User: The target is a bacterial response regulatory domain-containing protein, and the binder is a nanobody, numbered sequentially along its chain.

Target sequence: MANEIVLVYSDNSLVRAAIKRAITPSPSPESAPITIKEFATADALRGYFDDKGQAALVIVDGEATPEGGLGLARQLKDEIYQAPPIVGIIAREADRWLATWARVDAIAFHPIDPRALAREVAVLLTQKMVVSSASSQPSH

Starting nanobody: QVQLQESGGGLVQAGGSLRLSCAVSGIISSTYKMYWYRQAPGKQRELVAIILTGGETVYADSAKGRFTISRDNTKNTVYLQMDNLKPEDTAVYYCNAARGDVEYWGQGTQVTVSS

Backbone model:
């Protein structure tokens, strides 16, 4: 089985390293292993999807510069048919509202708590597999 | 020393317009998320608008279609253009800059909309 691809966006290499440490080789002992693709710029991440790149999950740093991850997340959700689940990392409780505006599927906080981040990632990867099952959806 | 100085408030008749300014010194405003909040007497402070570091703008429902947030990086200044003002827009308006767990607030400027 090919590993699920998780995209990680931050301009800050220390943030990307903290995310990788939290979720590799997998977000939990029960989870399948993942492959991480790192992006230091928002343009590179958009380019990956423009080139028909696939991903099971995207993790964005809401504090990234010059382009913050929540604005990027909103754009991905608006432009990509059936966009992957997105985890947004924010620094302030006041920015929960901004994460909602961006339509992220889960939030995490700076400074990154590895166990909390890994838990959110594991949940979202599991929910994606459940949605692909033959089980009935509200629409049938 | 970081300062956020709001100006441009005042008394205006309903249907009128005002432009608020937030002059920023001590930091480069384009590297911060910049917010406008307002607080009416006896009410909780509420978000009005945000301009993100990438230039994206976000508005509360009460502001959509009437208010425009913008930034002039050459002047290190953030603006809130408020059109079609209503009496319920009466409040003290605050500028806020945030990056990570660091934030700064201005002193506020009074906007009063008469019916």
């Amino acid at each position: 089985m090919a590993n699920e691809i998780v995209l990680v966006y931050s301009d800050n290499s220390l943030v990307r390293a903290a995310i990788k440490r939290a979720i590799t080789p997998s977000p939990s002992p029960e989870s399948a292993p993942i492959t991480i693709k790192e992006f230091a710029t928002a343009d590179a991440l958009r380019g990956y999807f423009d080139d028909k790149g696939q991903a099971a999950l995207v993790i964005v740093d809401g504090e990234a510069t010059p382009e913050g991850g929540l604005g990027l997340a909103r754009q991905l959700k608006d432009e990509i048919y059936q966009a992957p689940p997105i985890v947004g990392i924010i620094a302030r409780e006041a920015d929960r509202w901004l994460a909602t505006w961006a339509r992220v599927d889960a939030i995490a906080f700076h400074p990154i708590d590895p166990r909390a981040l890994a838990r959110e990632v594991a949940v979202l990867l599991t929910q994606k597999m459940v949605v692909s099952s033959a089980s009935s959806q509200p629409s049938h | 020393q970081v300062q956020l100085q709001e100006s441009g408030g005042g008394l205006v008749q309903a249907g009128g317009s005002l432009r608020l300014s937030c002059a920023v010194s001590g930091i480069i405003s384009s590297t911060y998320k910049m917010y406008w909040y307002r607080q009416a007497p006896g009410k909780q402070r509420e978000l009005v608008a945000i301009i993100l570091t990438g230039g994206e703008t976000v508005y509360a429902d009460s502001a959509k279609g009437r208010f425009t947030i913008s930034r002039d990086n050459t002047k290190n200044t953030v603006y809130l253009q408020m059109d079609n003002l209503k009496p319920e827009d009466t409040a003290v308006y605050y500028c806020n800059a945030a990056r990570g767990d660091v934030e700064y607030w201005g002193q506020g400027t009074q906007v009063t909309v008469s019916s």

Advisor: Every structure and outcome here comes from computational prediction, with no binding measurements behind it.

User: The first trial replaces Leu52 with Phe in the nanobody's CDR2. Is that predicted to improve on the starting design, our incumbent?

Advisor: No, it's predicted to be a big step backward. Leu52 rests against the target's helical residues Leu98 and Trp101, and with Phe there the nanobody cannot be placed reliably. Both side chains are hydrophobic, so shape is the likely problem: a rigid, flat ring may not fit where the smaller leucine does.

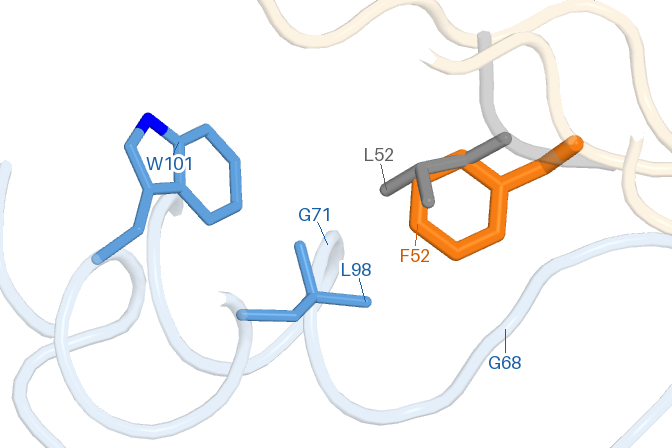
Leu52 to Phe near the target's Leu98 and Trp101, with the old side chain gray, the new one orange and target residues blue. Only one of the repeated predictions is pictured each time, with dashes for its possible hydrogen bonds; a bond that most other predictions lack is treated as absent in the text.

User: Choose one label for Val58 to Leu, also in CDR2: beneficial, detrimental or neutral.

Advisor: Detrimental, according to the prediction. The nanobody's Val58 lies against Trp97 and Trp101 on the target's helix, and the Leu variant has no dependable binding arrangement. Leucine reaches farther from the backbone and may crowd those rings.

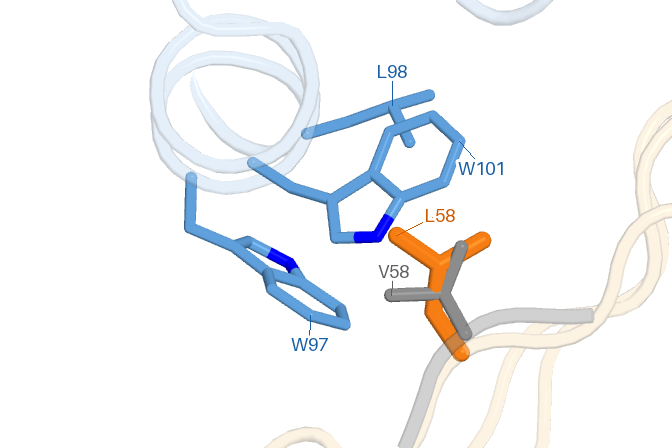
Val58 to Leu, with the target's Trp97, Leu98 and Trp101.

User: What happens to predicted binding if we go with Asp101 to Ser in the nanobody's CDR3?

Advisor: Nothing really; it's roughly unchanged, so the incumbent stays. Asp101 only grazes the target's Ala91, and serine does the same. The negative charge apparently contributes little at this edge of the interface.

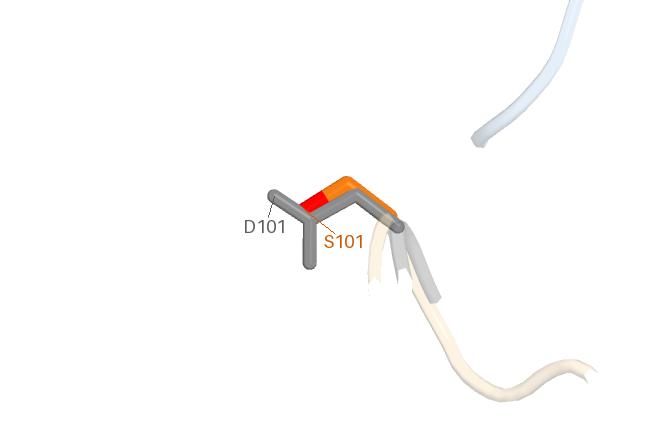
Asp101 to Ser, with no target residue close enough to be drawn.

User: Does its CDR3 neighbor, changed from Gly100 to Phe, make this a better binder?

Advisor: No, a worse one in the prediction. Gly100 hydrogen-bonds through its backbone to Glu63, in a target loop. Phe keeps that bond and adds contact with the target's Glu63 and His110, so the contacts alone don't explain the decline. A large nonpolar ring may be an awkward neighbor for a charged carboxylate.

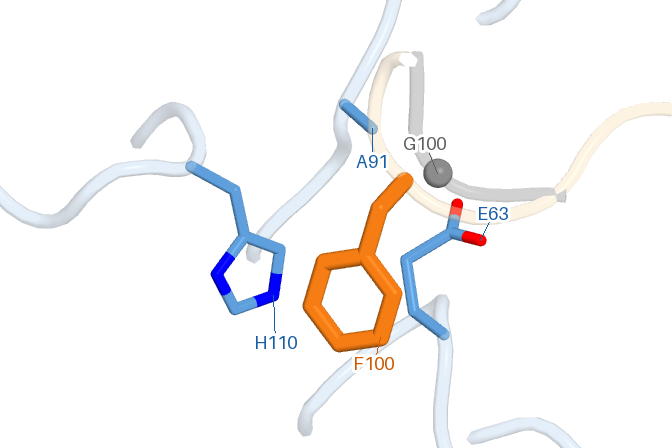
Gly100 to Phe, with the target's Glu63, Ala91 and His110.

User: What is the expected binding outcome of Lys33 to Ile in CDR1?

Advisor: Probably greatly diminished binding. The nanobody's Lys33 forms salt bridges with the target's Glu63 and Asp95, and the Ile variant yields no trustworthy complex. Isoleucine has neither the reach nor the positive charge of lysine, which likely leaves those acidic groups without a partner.

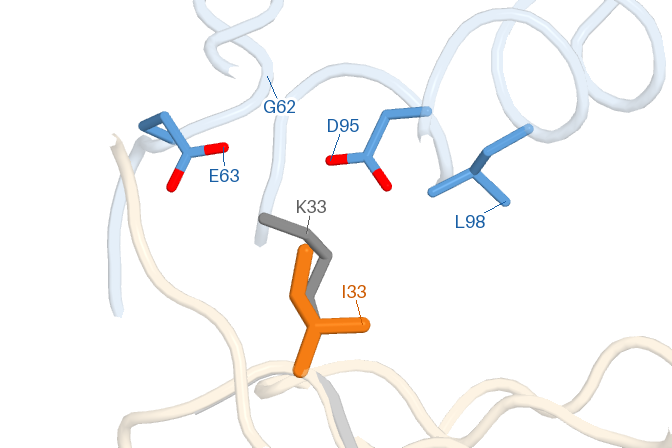
Lys33 to Ile, with the variant laid onto the earlier design's pose near the target's Glu63 and Asp95.

User: Is Asn96 to Ser, at the base of CDR3, a predicted improvement over the incumbent?

Advisor: No, it's on par, and it isn't kept. Asn96 just brushes the target's Arg92, while the shorter serine makes no consistent contact. The nanobody's Tyr35 also stops leaning against Arg92. Neither loss seems to cost much, which suggests asparagine is doing little here.

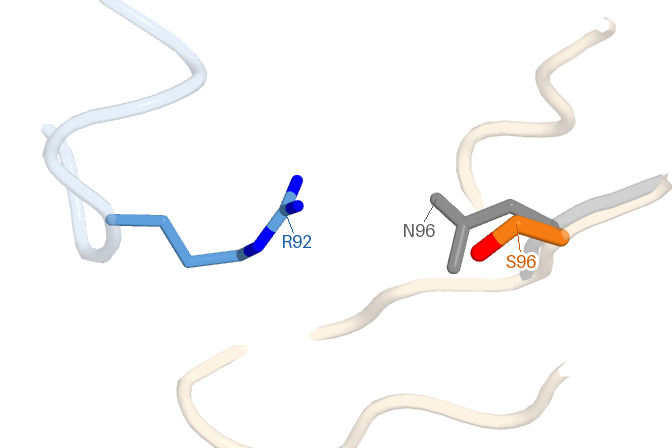
Asn96 to Ser, with the target's Arg92.

User: Which label fits the nanobody's Asp101 to Thr: beneficial, detrimental or neutral?

Advisor: Neutral, as modelled. Threonine skims the target's Ala91 just as aspartate does. With serine behaving the same way, this position seems indifferent to which of these small polar side chains it carries, and Asp101 stays.

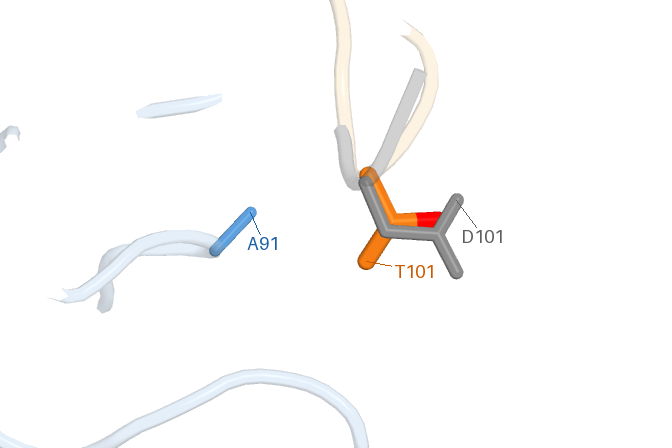
Asp101 to Thr, with the target's Ala91.

User: What happens if we go with Val58 to Ile in CDR2?

Advisor: Predicted binding gets weaker. Isoleucine still touches the target's Trp97 and Trp101, so no lost contact accounts for it. It keeps valine's branching and adds just a carbon. Taken with the leucine result, that suggests there is little room for a longer side chain against these tryptophans.

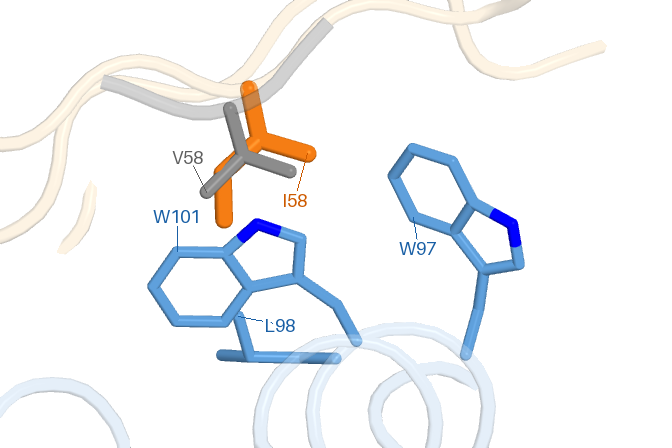
Val58 to Ile, with the target's Trp97, Leu98 and Trp101.

User: Does Gly100 to Ile in CDR3 make the nanobody a better binder?

Advisor: No, it's predicted to make a worse one. Glycine offers a backbone hydrogen bond to the target's Glu63, but the Ile variant's position on the target is too uncertain to read contacts from. Isoleucine branches right next to the backbone, which may restrict the loop shape that this bond needs.

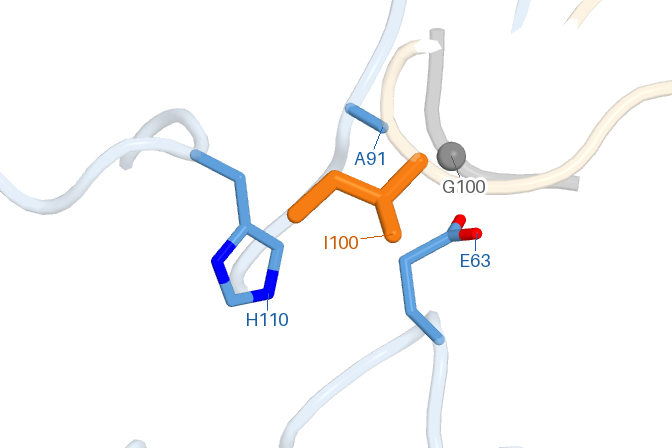
Gly100 to Ile, with the target's Glu63, Ala91 and His110.

User: What is the expected outcome of Ala98 to Ile, also in CDR3?

Advisor: Probably much weaker binding. The nanobody's Ala98 sits against the target's Arg92, and with isoleucine no convincing complex emerges. That arginine also hydrogen-bonds to the nanobody's Tyr35 and forms a salt bridge with its Glu103. A bulky replacement for alanine's methyl group could push it away from these partners.

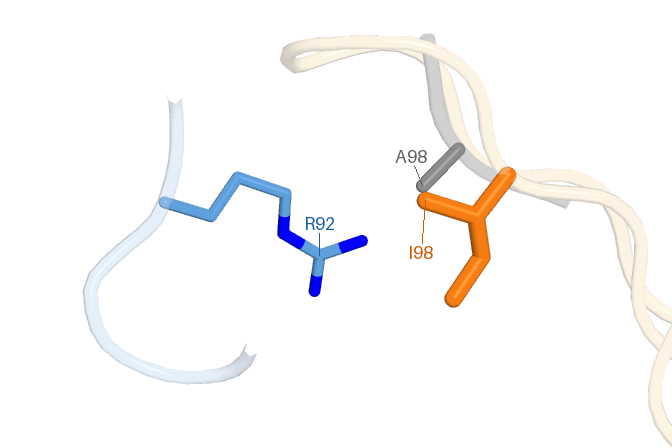
Ala98 to Ile, with the target's Arg92.

User: Is the nanobody's Gly100 to Leu an improvement over the incumbent?

Advisor: No, it's predicted to be on par, so glycine stays. Leucine preserves the backbone bond to the target's Glu63 and adds side-chain contact with Glu63 and His110. Phe makes those same contacts and fares worse, so they don't explain the difference. Leucine may be tolerated because it has neither a rigid ring nor a branch beside the backbone.

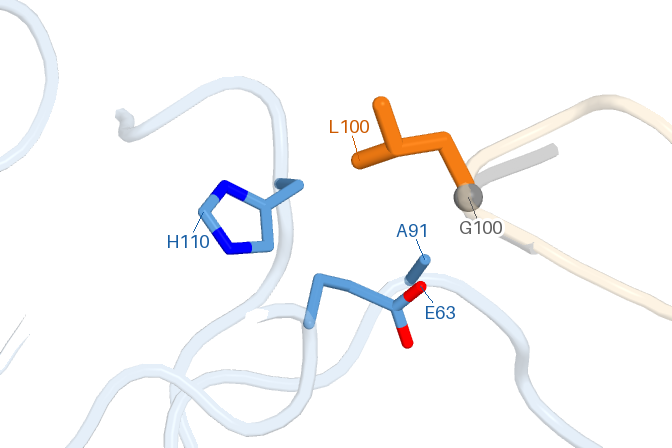
Gly100 to Leu, with the target's Glu63, Ala91 and His110.

User: Choose a label for Val58 to Met in CDR2: beneficial, detrimental or neutral.

Advisor: The prediction is detrimental. Valine nestles against the target's Trp97 and Trp101, whereas the Met variant settles into no reliable placement. Methionine is flexible and often suits aromatic neighbors, but like leucine and isoleucine it is longer than valine, and length appears to be the liability.

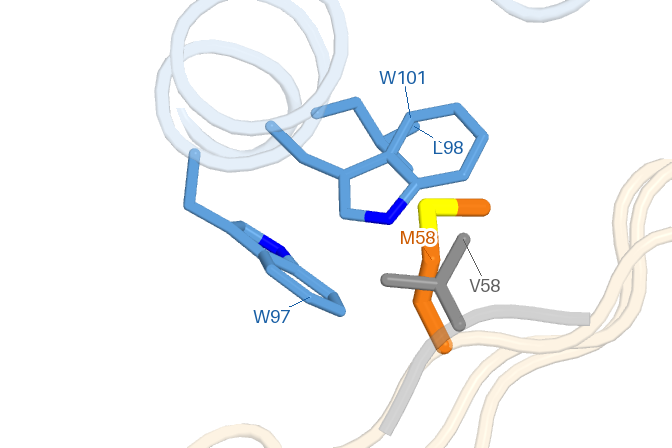
Val58 to Met, with the target's Trp97, Leu98 and Trp101.

User: What happens to binding with Asn96 to Gln in CDR3?

Advisor: It's predicted to improve, and this variant becomes the incumbent. Where asparagine hardly reaches the target's Arg92, glutamine hydrogen-bonds to it. The nanobody's Glu103 also comes to lie against that arginine, in addition to their salt bridge. The extra methylene probably brings the amide within bonding distance, which neither asparagine nor serine manages.

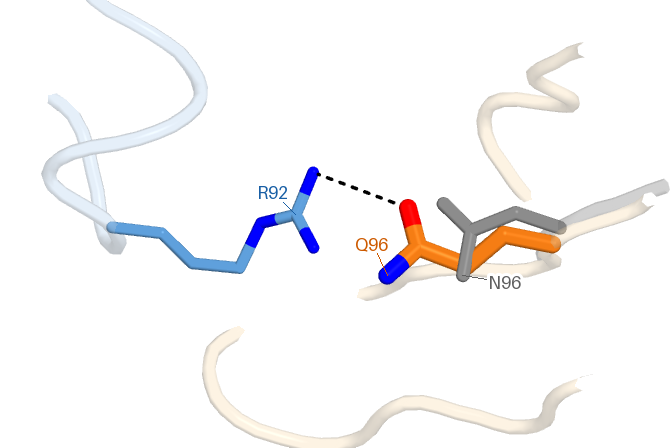
Asn96 to Gln, with the target's Arg92.

User: With Gln96 carried forward, does Gly54 to Thr in CDR2 make a better binder?

Advisor: No, a worse one by prediction. Gly54 makes glancing contact with the target's Pro66, while threonine presses against the neighboring Glu67. The nanobody's Glu56 is also no longer close to Glu67, which should ease a repulsion, so the contacts don't explain the result. Perhaps this turn needs glycine's backbone freedom.

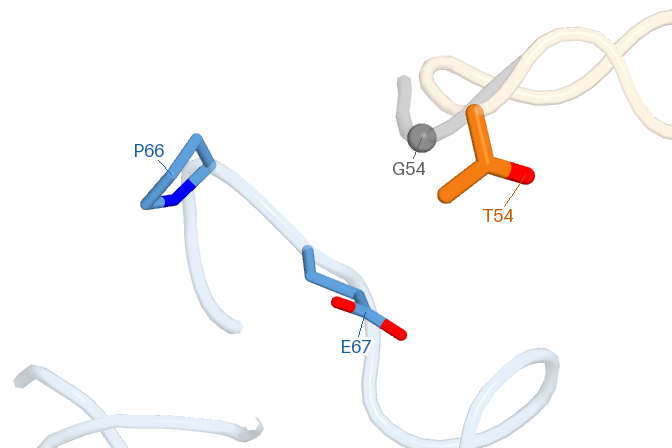
Gly54 to Thr, with the target's Pro66 and Glu67.

User: What is the expected binding outcome of the nanobody's Gly100 to Asn?

Advisor: Probably improved binding, and Asn100 joins Gln96 in the incumbent. The backbone hydrogen bond to the target's Glu63 persists, and the new side chain lies against that same residue. Elsewhere, the nanobody's Glu56 gains contact with the target's Gly71. A modest polar amide plausibly suits this acidic neighbor better than Phe, Ile or Leu, although those were tried before Gln96 was present.

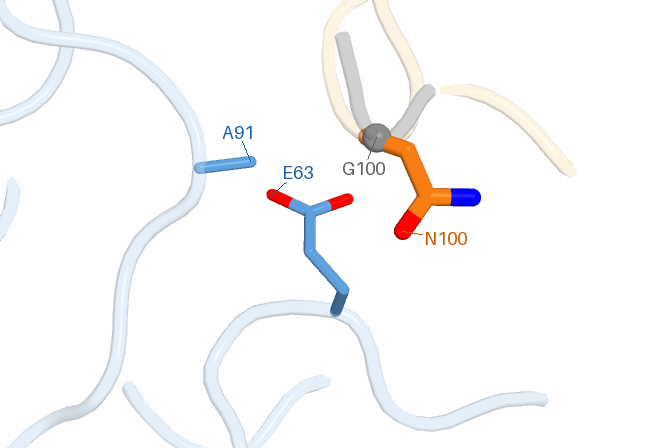
Gly100 to Asn, with the target's Glu63 and Ala91.

User: Is Val58 to Pro in CDR2 an improvement over this incumbent?

Advisor: Yes, a large predicted improvement, and it becomes the new incumbent. Proline keeps valine's contacts with the target's Trp97 and Trp101 and also reaches Leu98, while the nanobody's Glu56 now rests against Trp101. Proline's compact ring often stacks well on tryptophan, and it restrains the backbone. It may let CDR2 sit closer to the helix, where longer side chains would hold it away.

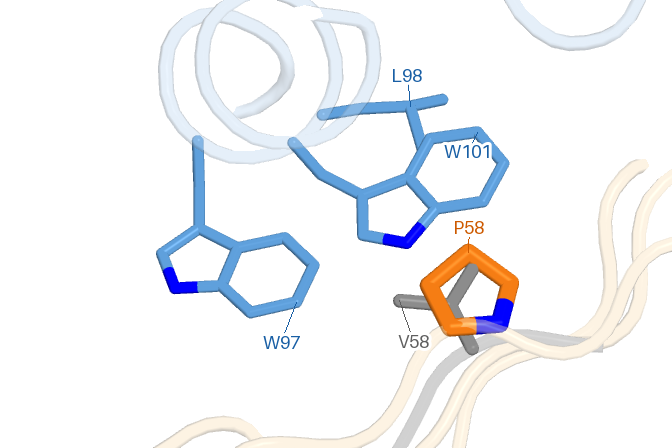
Val58 to Pro, with the target's Trp97, Leu98 and Trp101.

User: Which label goes with the nanobody's Pro58 to Met: beneficial, detrimental or neutral?

Advisor: Strongly detrimental in the prediction, so Pro58 stays. With Gln96 and Asn100 present, methionine does contact the target's Trp97 and Trp101, but the contact with Leu98 is gone. Merely touching the tryptophans seems insufficient, and a long, flexible chain probably cannot reproduce proline's close fit.

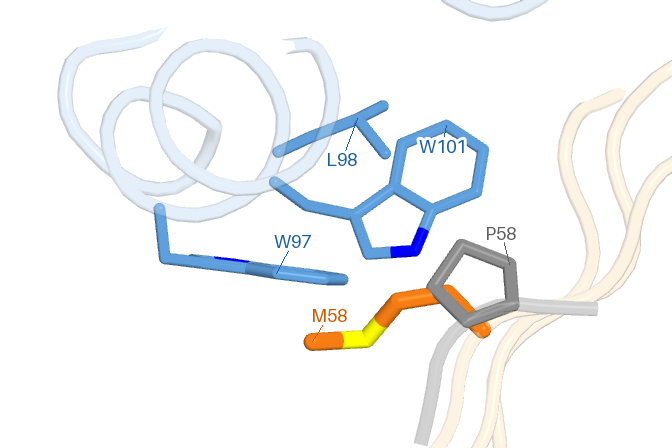
Pro58 to Met, with the target's Trp97, Leu98 and Trp101.

User: Which design comes out best overall?

Advisor: The one carrying Asn96 to Gln, Gly100 to Asn and Val58 to Pro. It is predicted to bind far better than the starting nanobody, and its interface is modelled with confidence.

Final nanobody: QVQLQESGGGLVQAGGSLRLSCAVSGIISSTYKMYWYRQAPGKQRELVAIILTGGETPYADSAKGRFTISRDNTKNTVYLQMDNLKPEDTAVYYCQAARNDVEYWGQGTQVTVSS

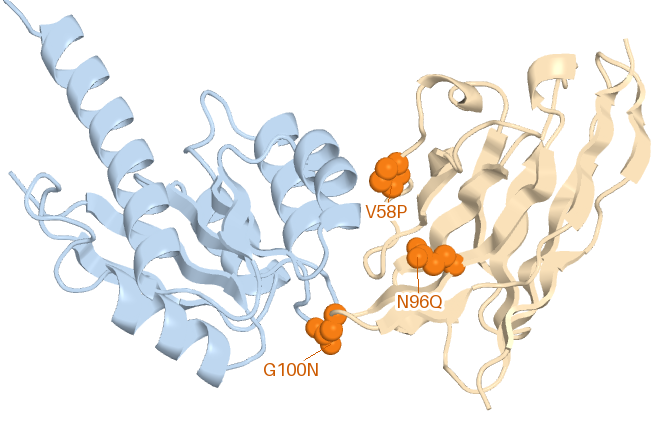
The whole final complex, with the target pale blue, the nanobody pale orange and the side chains that differ from the start as orange spheres.

User: What does this target want from a binder?

Advisor: The predictions favor a snug hydrophobic fit against the target's helical Trp97, Leu98 and Trp101. The nanobody covers that patch with Leu47, Ile50, Leu52 and Pro58. Proline is the best residue tried at 58, and extra bulk is disfavored, whether Leu, Ile or Met at 58 or Phe at 52.

The target's charged residues call for polar partners. For its Glu63 and Asp95, the predictions favor keeping the nanobody's positive Lys33, along with an Asn100 whose backbone bonds to Glu63. Ile at 33, and Phe or Ile at 100, are best avoided. For the target's Arg92, they favor a small Ala98 and a Gln96 long enough to hydrogen-bond, alongside the nanobody's Tyr35 and Glu103, which no trial varies.

Beside the target's Pro66 loop, where the nanobody's Thr53 hydrogen-bonds to the backbone, glycine is preferred over threonine at 54. The nanobody's position 101 accepts Asp, Ser or Thr about equally. Overall, the predictions favor compact nonpolar side chains against the tryptophans and polar groups of the right length beside the charges.